Side-chain swaps in a nanobody against CoA pyrophosphatase

The target is CoA pyrophosphatase from Caldilineae.

Target sequence: MKHDDSPIRTPFPPLIQALATRLRGPLPGRPAQARMAPRPRPGWDPSFRPPVPPREGGVLVLLYPCQDELCLPLIRRTEYNGAHSGQISLPGGAREPSDPDLIATAIREAHEEIGVDPKQITVLGTLTPLYIWASNFQVQPAVGWTPNRPAFQIDPREVAELLEVAISDLQNPANRHEEEWELRGHKVHVPFFKIHNHIVWGATAMILSELLAVMEEKATLS

Starting nanobody, numbered sequentially along the chain: QVQLVESGGGLVQAGGSLRLSCAASGRTSSLASMGWFRQAPGKEREFVAAIFLFTGITYYADSVKGRFTISRDNAKNTVYLQMNSLKPEDTAVYYCAAQKPTLFNDYLFDYDYWGQGTQVTVSS

The two are predicted to dock like this:
């Protein structure tokens, strides 16, 4: 009976198993991303063709247990002395030649930025790629799981603050807002999450919107 | 690491034209956008125009739309501001600014690099 305590590999939590299965199937895609897209968003039209091939990047949605909840880390990026400092984003960055794929890019960048151990991350799948028109990047979101809260170690050259965000907070309608902003002389309708006095919007919010749609099972398409 | 040098400022009569240049040097291969701001005495610095270097998309403040044109020469790492139909209200120090690329958001607000500025004076 000694082997009974470990002969069966401990399964993922039921929610994580369900998520992994759905990530291997059809994704909610652009309709789910659109729910949190600023309007207008340059380059959003599916027929848009960048003038040059985009650079590639990866971002990581890392799920882990925290205080009986499911959480993910976001980061507030280090400022460059600007008026709109501290963009909230997923860990991630540009592909390097040594990266075999964009999932590897996402994991390498998360290790560099917030100190998560790549060997402790189980890849569950990917979300729909997203084009960033301002910088000509195609971004691949990867979804990972780790069974214990990571021993985060931020790199202050890249990261000003680590935010541990509960999925339940993202699902809470009271934390979802939409405002009209004036951006460089243009009026833009901006959907966003407000989490612990932080504003999460743009590409990060769009990626999280698709994640939430996958997790809700009913990911009803429209 | 990136230096921005403005040129082309000066004194001009109302209705006249000037062309500003901003040459970027140093580690310029990764810049995402360049733009122009201006500051009149006693006023806050305000946005004038920007160009996104990969896509060529341009933005203008309402006060200069139709009169100013921003353009680029990527081979020279230089951005130009053609200012036509100048008004006394356009009198200011004009600053060039540049942004690094990011993959986290579409709207780049923070400018990483700034020039020293060039004076434009429009007399009536």
């Amino acid at each position: 009976m000694k082997h009974d305590d470990s002969p069966i590999r401990t399964p993922f939590p039921p929610l994580i198993q369900a998520l992994a299965t759905r990530l291997r199937g059809p994704l909610p895609g652009r309709p789910a991303q659109a729910r949190m897209a600023p309007r207008p968003r340059p380059g959003w039209d599916p027929s848009f063709r960048p003038p040059v091939p985009p650079r590639e990047g990866g971002v990581l949605v890392l799920l882990y247990p925290c205080q009986d909840e499911l959480c993910l880390p976001l980061i507030r990026r280090t400022e460059y002395n600007g008026a709109h400092s501290g963009q909230i984003s997923l860990p991630g960055g540009a592909r390097e030649p040594s990266d075999p794929d964009l999932i590897a890019t996402a994991i390498r960048e998360a290790h560099e930025e917030i100190g998560v151990d790549p060997k402790q991350i189980t890849v569950l799948g990917t979300l729909t790629p997203l084009y960033i028109w301002a910088s000509n990047f195609q971004v691949q979101p990867a979804v990972g799981w780790t069974p214990n809260r990571p021993a985060f170690q931020i790199d202050p050259r890249e990261v000003a603050e680590l935010l541990e965000v509960a999925i339940s907070d993202l699902q809470n309608p009271a934390n979802r807002h939409e405002e009209e902003w004036e951006l460089r002389g243009h009026k833009v309708h901006v959907p966003f999450f407000k989490i612990h006095n932080h504003i999460v919007w743009g590409a990060t919010a769009m990626i999280l919107s698709e994640l939430l749609a996958v997790m809700e099972e009913k990911a009803t398409l429209s | 690491q990136v230096q921005l040098v403005e040129s082309g400022g000066g004194l001009v009569q109302a209705g006249g034209s000037l062309r500003l240049s901003c040459a970027a040097s140093g580690r310029t291969s990764s810049l995402a956008s360049m733009g122009w701001f201006r500051q009149a005495p006693g006023k806050e610095r305000e946005f004038v125009a920007a160009i996104f270097l990969f896509t060529g998309i341009t933005y203008y403040a309402d006060s200069v739309k139709g009169r100013f044109t921003i353009s680029r020469d990527n081979a020279k790492n230089t951005v130009y501001l053609q200012m036509n139909s100048l008004k006394p209200e356009d009198t200011a120090v004009y600053y060039c600014a540049a942004q690094k690329p990011t993959l986290f958001n579409d709207y780049l607000f923070d400018y990483d690099y700034w020039g020293q500025g060039t004076q434009v004076t429009v007399s009536s």

All structures and binding effects described here, however plausible, were computed rather than measured.

Step 1. D106E lengthened the binder's Asp106 in CDR3, which formed a salt bridge with target Arg41 and hydrogen-bonded to target Trp133. Carrying D106E, the binder was predicted to attach about as firmly as the starting design, which remained the running best. Glutamate kept the salt bridge and lay against target Ile132, Trp133 and Ala134, but lost the hydrogen bonds. The retained charge and added packing may have offset that loss.

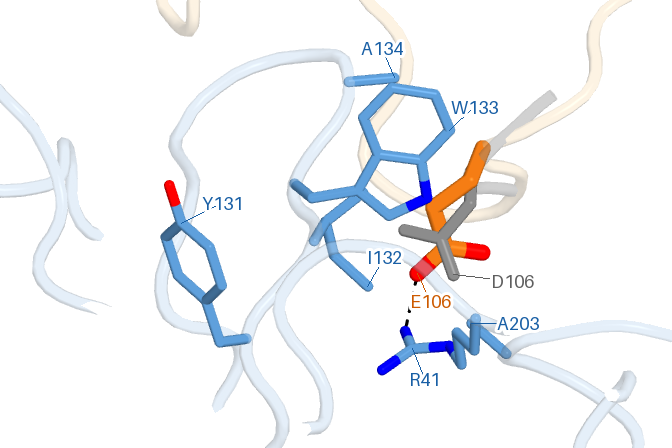
D106E near target Arg41, Trp133 and Ala134, with the old side chain in gray, the new one in orange and target residues in blue. Here and below, any dashes link polar atoms that lie close in one sampled model; only those that persist from model to model count as bonds in the text.

Step 2. N105H placed an imidazole ring in CDR3, where asparagine had rested against target Trp201. The predicted change in binding was essentially nil, and the swap was not kept. Histidine instead touched and hydrogen-bonded to target Gln87, apparently trading one modest contact for another.

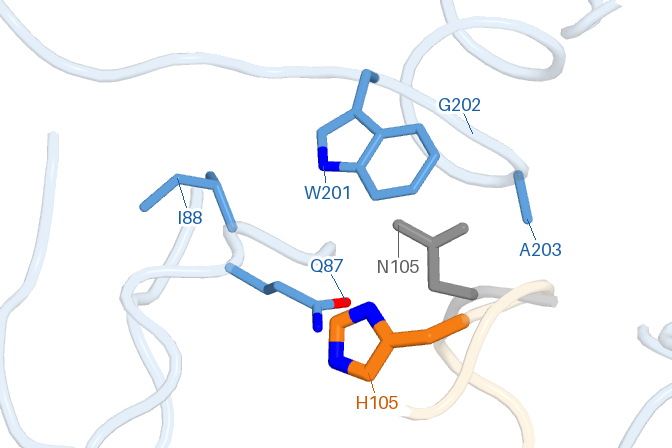
N105H with target Gln87 and Trp201.

Step 3. Y111F removed the hydroxyl from a CDR3 tyrosine lying against target Arg184. The binder bearing Y111F was predicted to stick about as well as the running best, which stayed in place. Phenylalanine only grazed target Tyr80 and Arg184, so neither the hydroxyl nor close contact here seemed important.

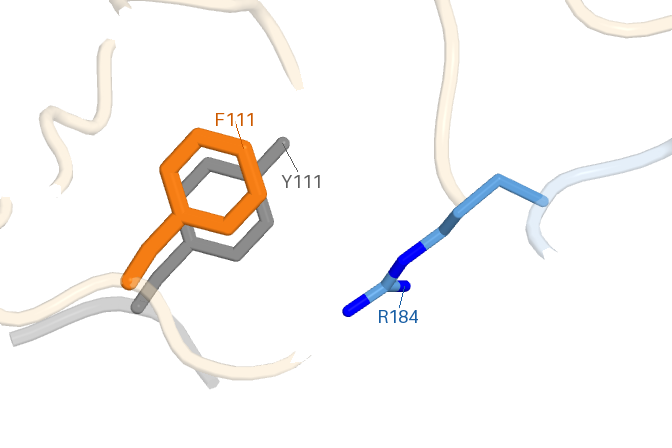
Y111F beside target Arg184.

Step 4. A32G trimmed a CDR1 alanine that brushed target Ala134, while D110N and D112N neutralized two CDR3 aspartates. Asp110 touched target His84, and Asp112 had no lasting partner. Following these swaps, the target was predicted to be bound worse than by the running best, and they were discarded. The complex could not be modelled reliably. Lost charge or a more flexible CDR1 might have been responsible.

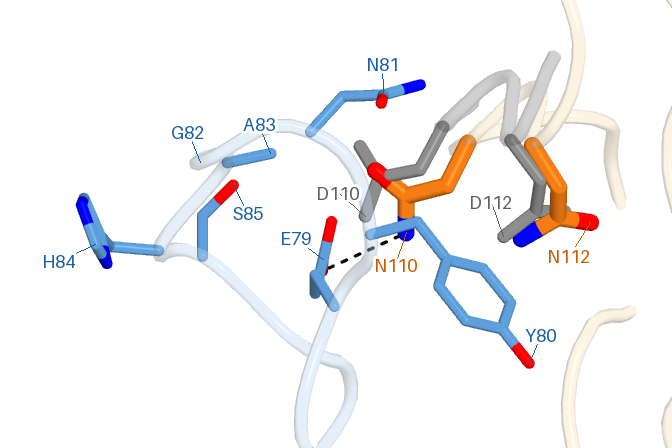
D110N and D112N by the target loop from Glu79 to Ser85.

Step 5. I57Y, P101Y and D110E enlarged three binder residues: Ile57 in CDR2, which touched target Trp133, and Pro101 and Asp110 in CDR3, which touched target Ser135 and His84, respectively. Computed against the running best, the set came out negative for binding and was dropped. No dependable binding geometry emerged. The tyrosines may have crowded the interface, or CDR3 may have needed proline's rigidity.

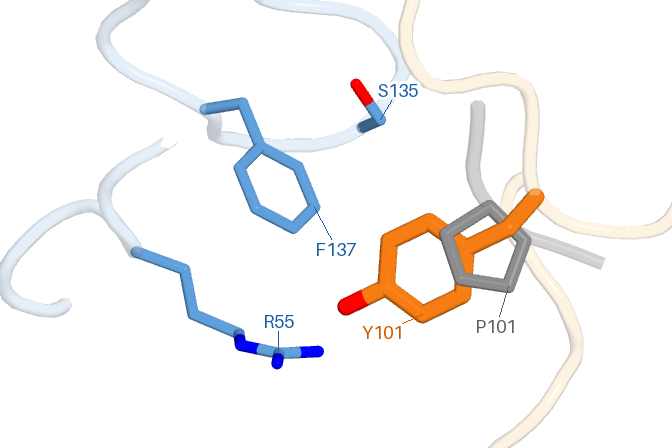
P101Y near target Ser135 and Phe137.

Step 6. K100R exchanged one positive side chain for another at a CDR3 position without a persistent target contact. Per the model, K100R probably left recognition of the target intact, and the running best was unchanged. Arginine just reached target Tyr80, and the binder's Tyr113 settled against the same ring. These peripheral contacts seemed to add little.

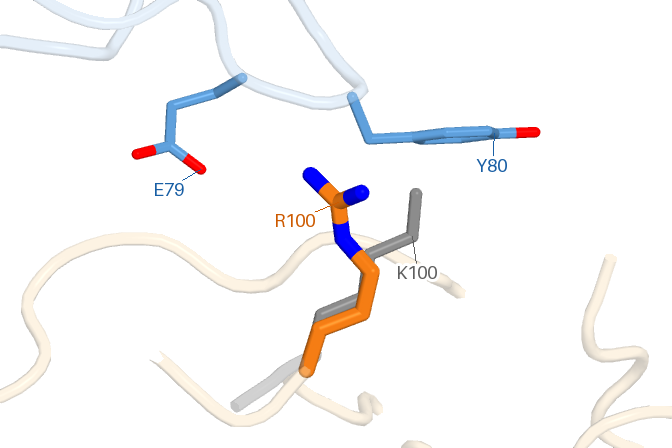
K100R near target Glu79 and Tyr80.

Step 7. L103S put a small polar residue in place of the CDR3 leucine nestled against target Gly93, Phe137 and Val139. Carrying L103S, the binder was predicted to attach far less firmly, so leucine stayed. The model found no convincing placement for the binder. Because this swap was made alone, it suggested that position 103 was a hydrophobic anchor: serine would leave the pocket largely empty and offer a hydroxyl to nonpolar neighbors.

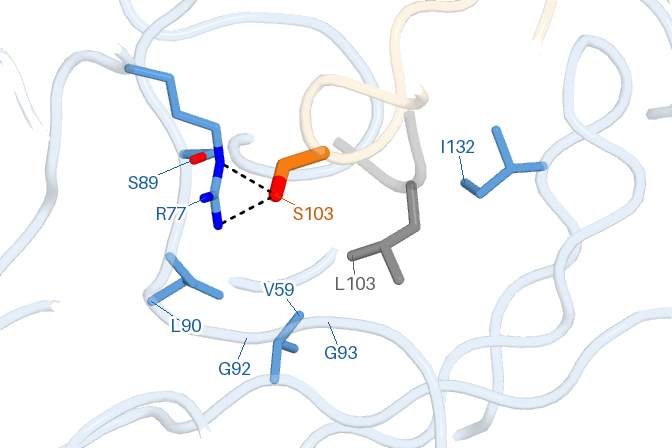
L103S among target Val59, Gly92, Gly93 and Ile132.

Step 8. F109Y added a hydroxyl to the CDR3 ring resting on target Leu183 and Trp201. With it, D110A removed the aspartate beside target His84, and D112L replaced an aspartate with no regular partner. The predicted change in binding was a large decrease, and none was kept. Without a trustworthy modelled complex, the cause remained open. Burying a hydroxyl could have been costly, as could losing the aspartates that also changed in step 4.

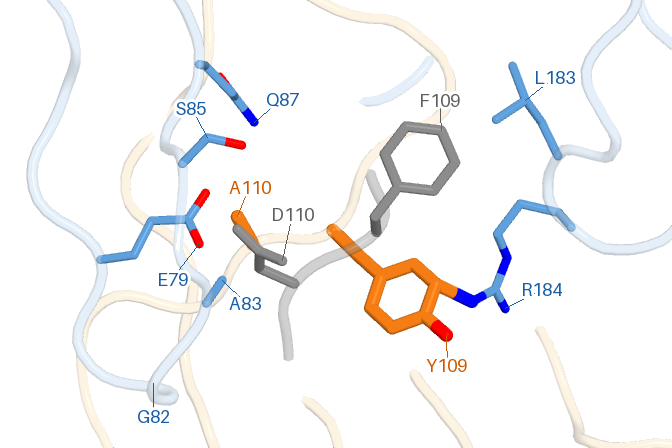
F109Y and D110A near target Glu79, Gln87, Leu183 and Arg184.

Step 9. T55V replaced a hydroxyl with a methyl group in CDR2, where threonine lightly touched target Pro51, Tyr131 and Trp133. The binder bearing T55V was predicted to stick better than the running best and took its place. Valine sat against target Phe48 and Trp133, and the binder's Ile57 gained contact with target Pro42. Threonine and valine have nearly the same shape, so the gain probably came from matching a nonpolar side chain to an aromatic surface.

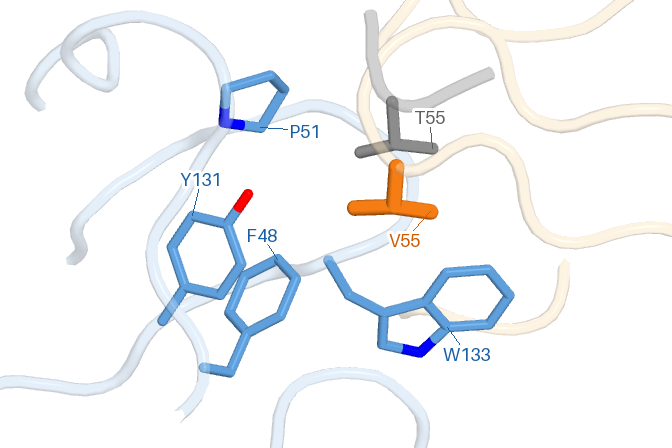
T55V among target Phe48, Pro51, Tyr131 and Trp133.

Step 10. F52Y and F54V changed two CDR2 rings, the first lying on target Trp133 and Ala134, the second on target Ser135 and Asn136. Y111Q replaced the CDR3 tyrosine, now only skimming target Asn81 and Arg184. Following these swaps, the target was predicted to be bound better than by the running best, and all three were carried forward. Tyr52 kept the old ring's contacts, Val54 met target Pro51 and Asn136, and Gln111 remained marginal. The binder's Gln99 gained a hydrogen bond to target Arg184, while its Phe109 lost one. These shifts did not clearly explain the gain.

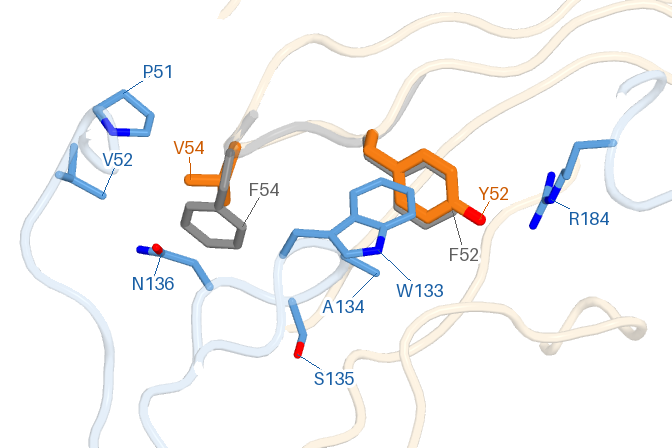
F54V and F52Y near target Pro51, Trp133, Ala134, Asn136 and Arg184.

Step 11. T102V made the threonine-to-valine swap in CDR3, where Thr102 hydrogen-bonded to target Gln87 and, through its backbone, to target Ser135. Computed against the running best, T102V came out negative for binding and was set aside. Valine made only glancing contact with both residues, and the binder's Asn105 lost a hydrogen bond to the backbone of target Ala203. Unlike the hydroxyl at position 55, this one had a polar partner, which probably made it costly to remove in this design.

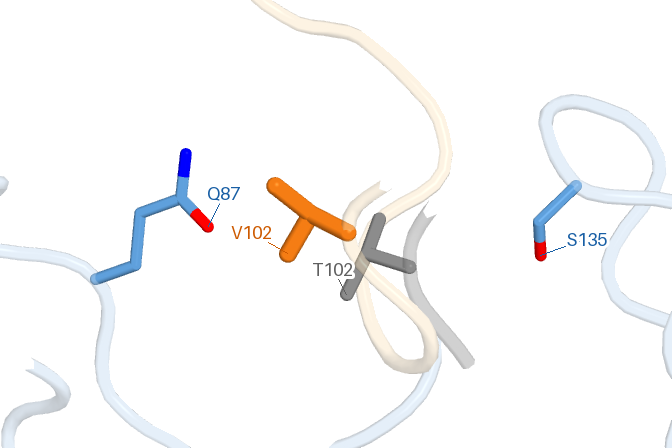
T102V with target Gln87 and Ser135.

Step 12. Q99D, L103F and F109L all altered CDR3. Gln99 had hydrogen-bonded to target Arg184, Leu103 had occupied the pocket at target Gly93, Phe137 and Val139, and Phe109 had leaned on target Leu183. Per the model, the trio probably enhanced recognition of the target, and it gave the new running best. Asp99 formed a salt bridge with Arg184, Phe103 extended to target Val59, Arg77 and Gly92, and Leu109 lay against target Arg184 and Trp201. Charge pairing and a fuller pocket were both plausible contributors, though neither was tested alone.

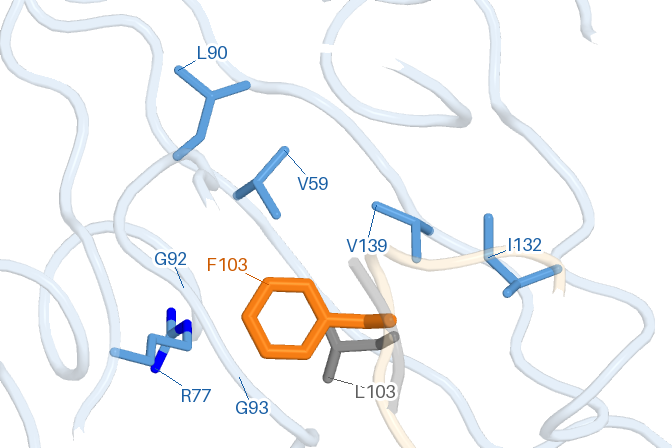
L103F among target Val59, Arg77, Gly92, Gly93 and Val139.

Step 13. T102V was paired with F104D in CDR3. Thr102 now had only its backbone hydrogen bond to target Ser135, and Phe104 rested against target Arg77, Gln87 and Ser89. Carrying both swaps, the binder was predicted to attach more firmly and became the running best. Asp104 formed a salt bridge with Arg77, while Val102 merely brushed Arg77 and Ser135. The new charge pair may have outweighed a cost from valine. Alternatively, valine may have become tolerable once threonine's bond to Gln87 was already gone.

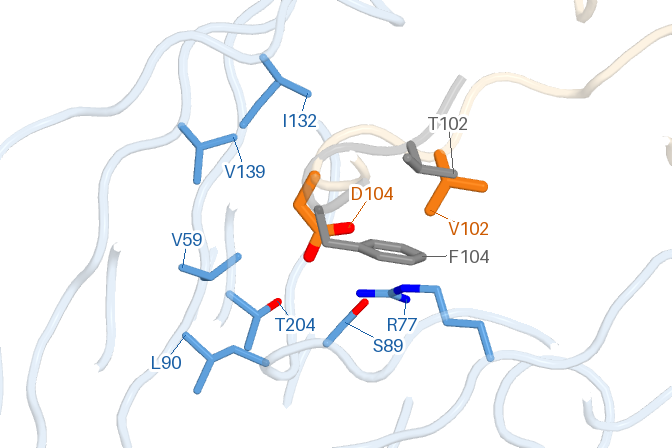
F104D and T102V near target Val59, Arg77 and Ser89.

Step 14. S33T enlarged a CDR1 serine that grazed target Arg184. In CDR3, N105F replaced the asparagine now against target Gln87, and Y113R the tyrosine against target Tyr80. The predicted change in binding was a steep decrease, and the set was rejected. Thr33 and Phe105 kept their predecessors' partners, but Arg113 found none. The binder's Ala50, Tyr52 and Tyr59 all lost contact with Arg184. Disturbance around that arginine and loss of the aromatic contact may both have mattered.

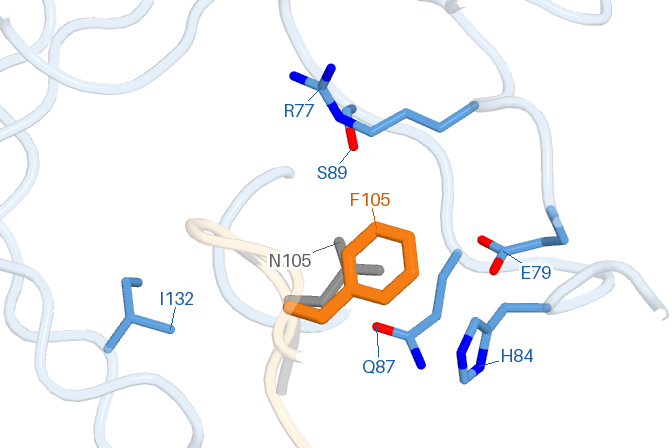
N105F near target Arg77, His84 and Gln87.

Step 15. D104V removed the CDR3 charge paired with target Arg77. Y107L replaced a CDR3 tyrosine that hydrogen-bonded to the backbone of target Pro40 and lay against target Trp133, Leu183 and Trp201. The binder bearing both was predicted to stick far worse than the running best, and neither was retained. Val104 touched target Val59 and Ser89, and Leu107 kept the nonpolar contacts and gained a backbone hydrogen bond to target Gln87. However, the salt bridge and the Pro40 bond were gone, and the binder's Asp62 approached the like-charged target Glu182. Nonpolar packing apparently could not make up for these changes.

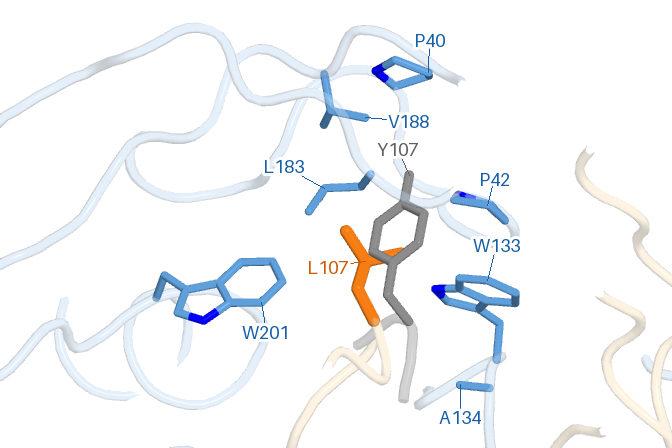
Y107L among target Pro40, Trp133, Leu183 and Trp201.

Step 16. Y52F removed a CDR2 hydroxyl that by now hydrogen-bonded to target Arg184. I57L reshaped the CDR2 residue on target Pro42, and L108I the CDR3 residue that touched target Ala134 and bonded through its backbone to Arg184. Following these swaps, the target was predicted to be bound far worse than by the running best, so all were discarded. The new side chains kept their packing, and Leu57 also reached target Trp133, but position 52 lost its hydrogen bond. The binder's Asp106 also left target Gln87 and Trp201 for other contacts. The missing hydroxyl was one possible cause, and altered branching near CDR3's backbone another.

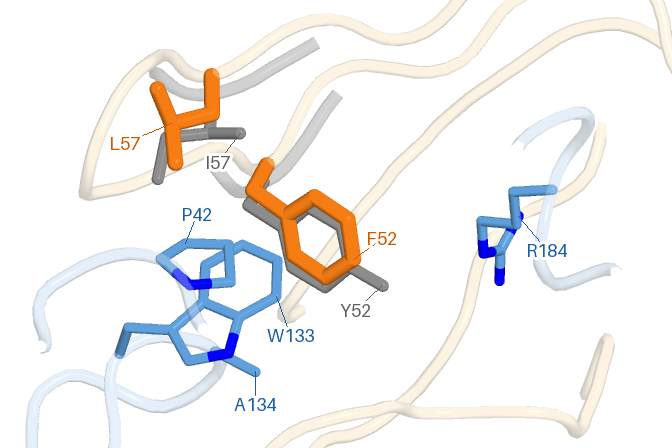
Y52F and I57L near target Pro42, Trp133, Ala134 and Arg184.

Step 17. L108P put proline at the CDR3 position that touched target Ala134 and made a backbone hydrogen bond to target Arg184. D112N neutralized a CDR3 aspartate barely in reach of target Tyr80. Computed against the running best, the pair came out strongly negative for binding and was not adopted. Pro108 still met Ala134 but lost the hydrogen bond, Asn112 stayed peripheral, and the binder's Asp106 again changed partners. Proline restricts the backbone and may have distorted the loop, although losing Asp112 could also have contributed.

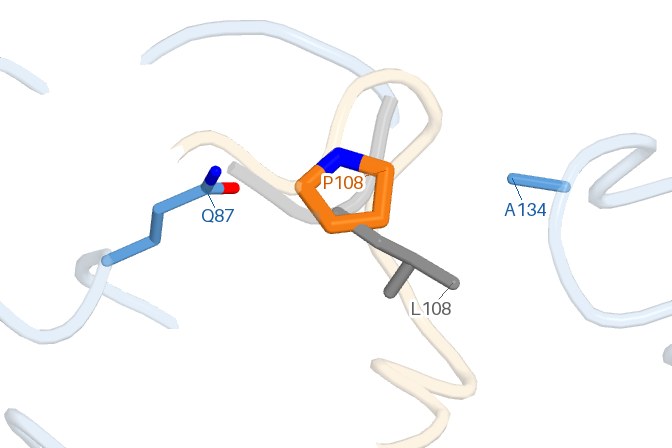
L108P near target Gln87 and Ala134.

The best design overall came from step 13 and carried F52Y, F54V, T55V, Q99D, T102V, L103F, F104D, F109L and Y111Q. It was predicted to bind far better than the starting design, with a confidently modelled interface.

Final sequence: QVQLVESGGGLVQAGGSLRLSCAASGRTSSLASMGWFRQAPGKEREFVAAIYLVVGITYYADSVKGRFTISRDNAKNTVYLQMNSLKPEDTAVYYCAADKPVFDNDYLLDQDYWGQGTQVTVSS

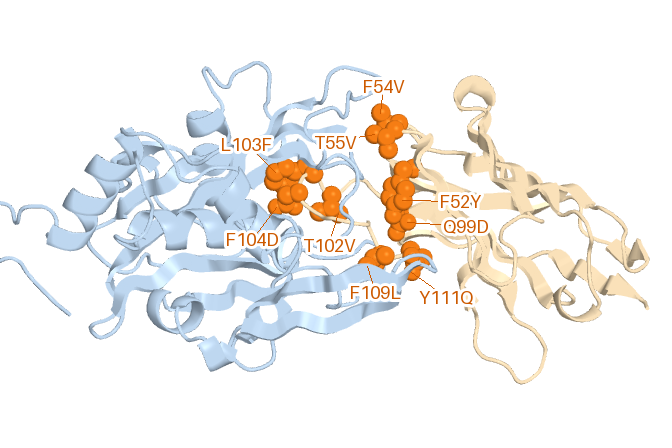
The final complex, with the target in pale blue, the binder in pale orange and side chains that differ from the start as orange spheres.

Against this target, the predictions favor nonpolar anchors combined with acidic side chains facing arginines. Binder position 103 needs a large hydrophobic residue for the pocket at target Val59, Gly92, Gly93, Phe137 and Val139, and position 55 suits valine against target Phe48. These two preferences have support from single swaps. The rest are largely inferred from combined swaps and modelled contacts.

The favored binder pairs Asp99, Asp104 and Asp106 with target Arg184, Arg77 and Arg41, respectively, and glutamate appears tolerable at 106. Tyrosines at binder positions 52 and 107 provide both ring packing on target Trp133 and hydrogen bonds, to target Arg184 and Pro40. The binder's Leu108 and Leu109 help to enclose Arg184, whereas positions 100 and 111 seem to contribute little directly.

The predictions argue against a small polar residue at binder position 103 and against removing a hydroxyl or charge that has a partner on the target. They also suggest caution with proline at 108 and with replacing the binder's Asp110 or Asp112. Every set that altered either aspartate fared worse, although neither was changed alone and the contacts do not explain why: Asp110 even sits near the like-charged target Glu79.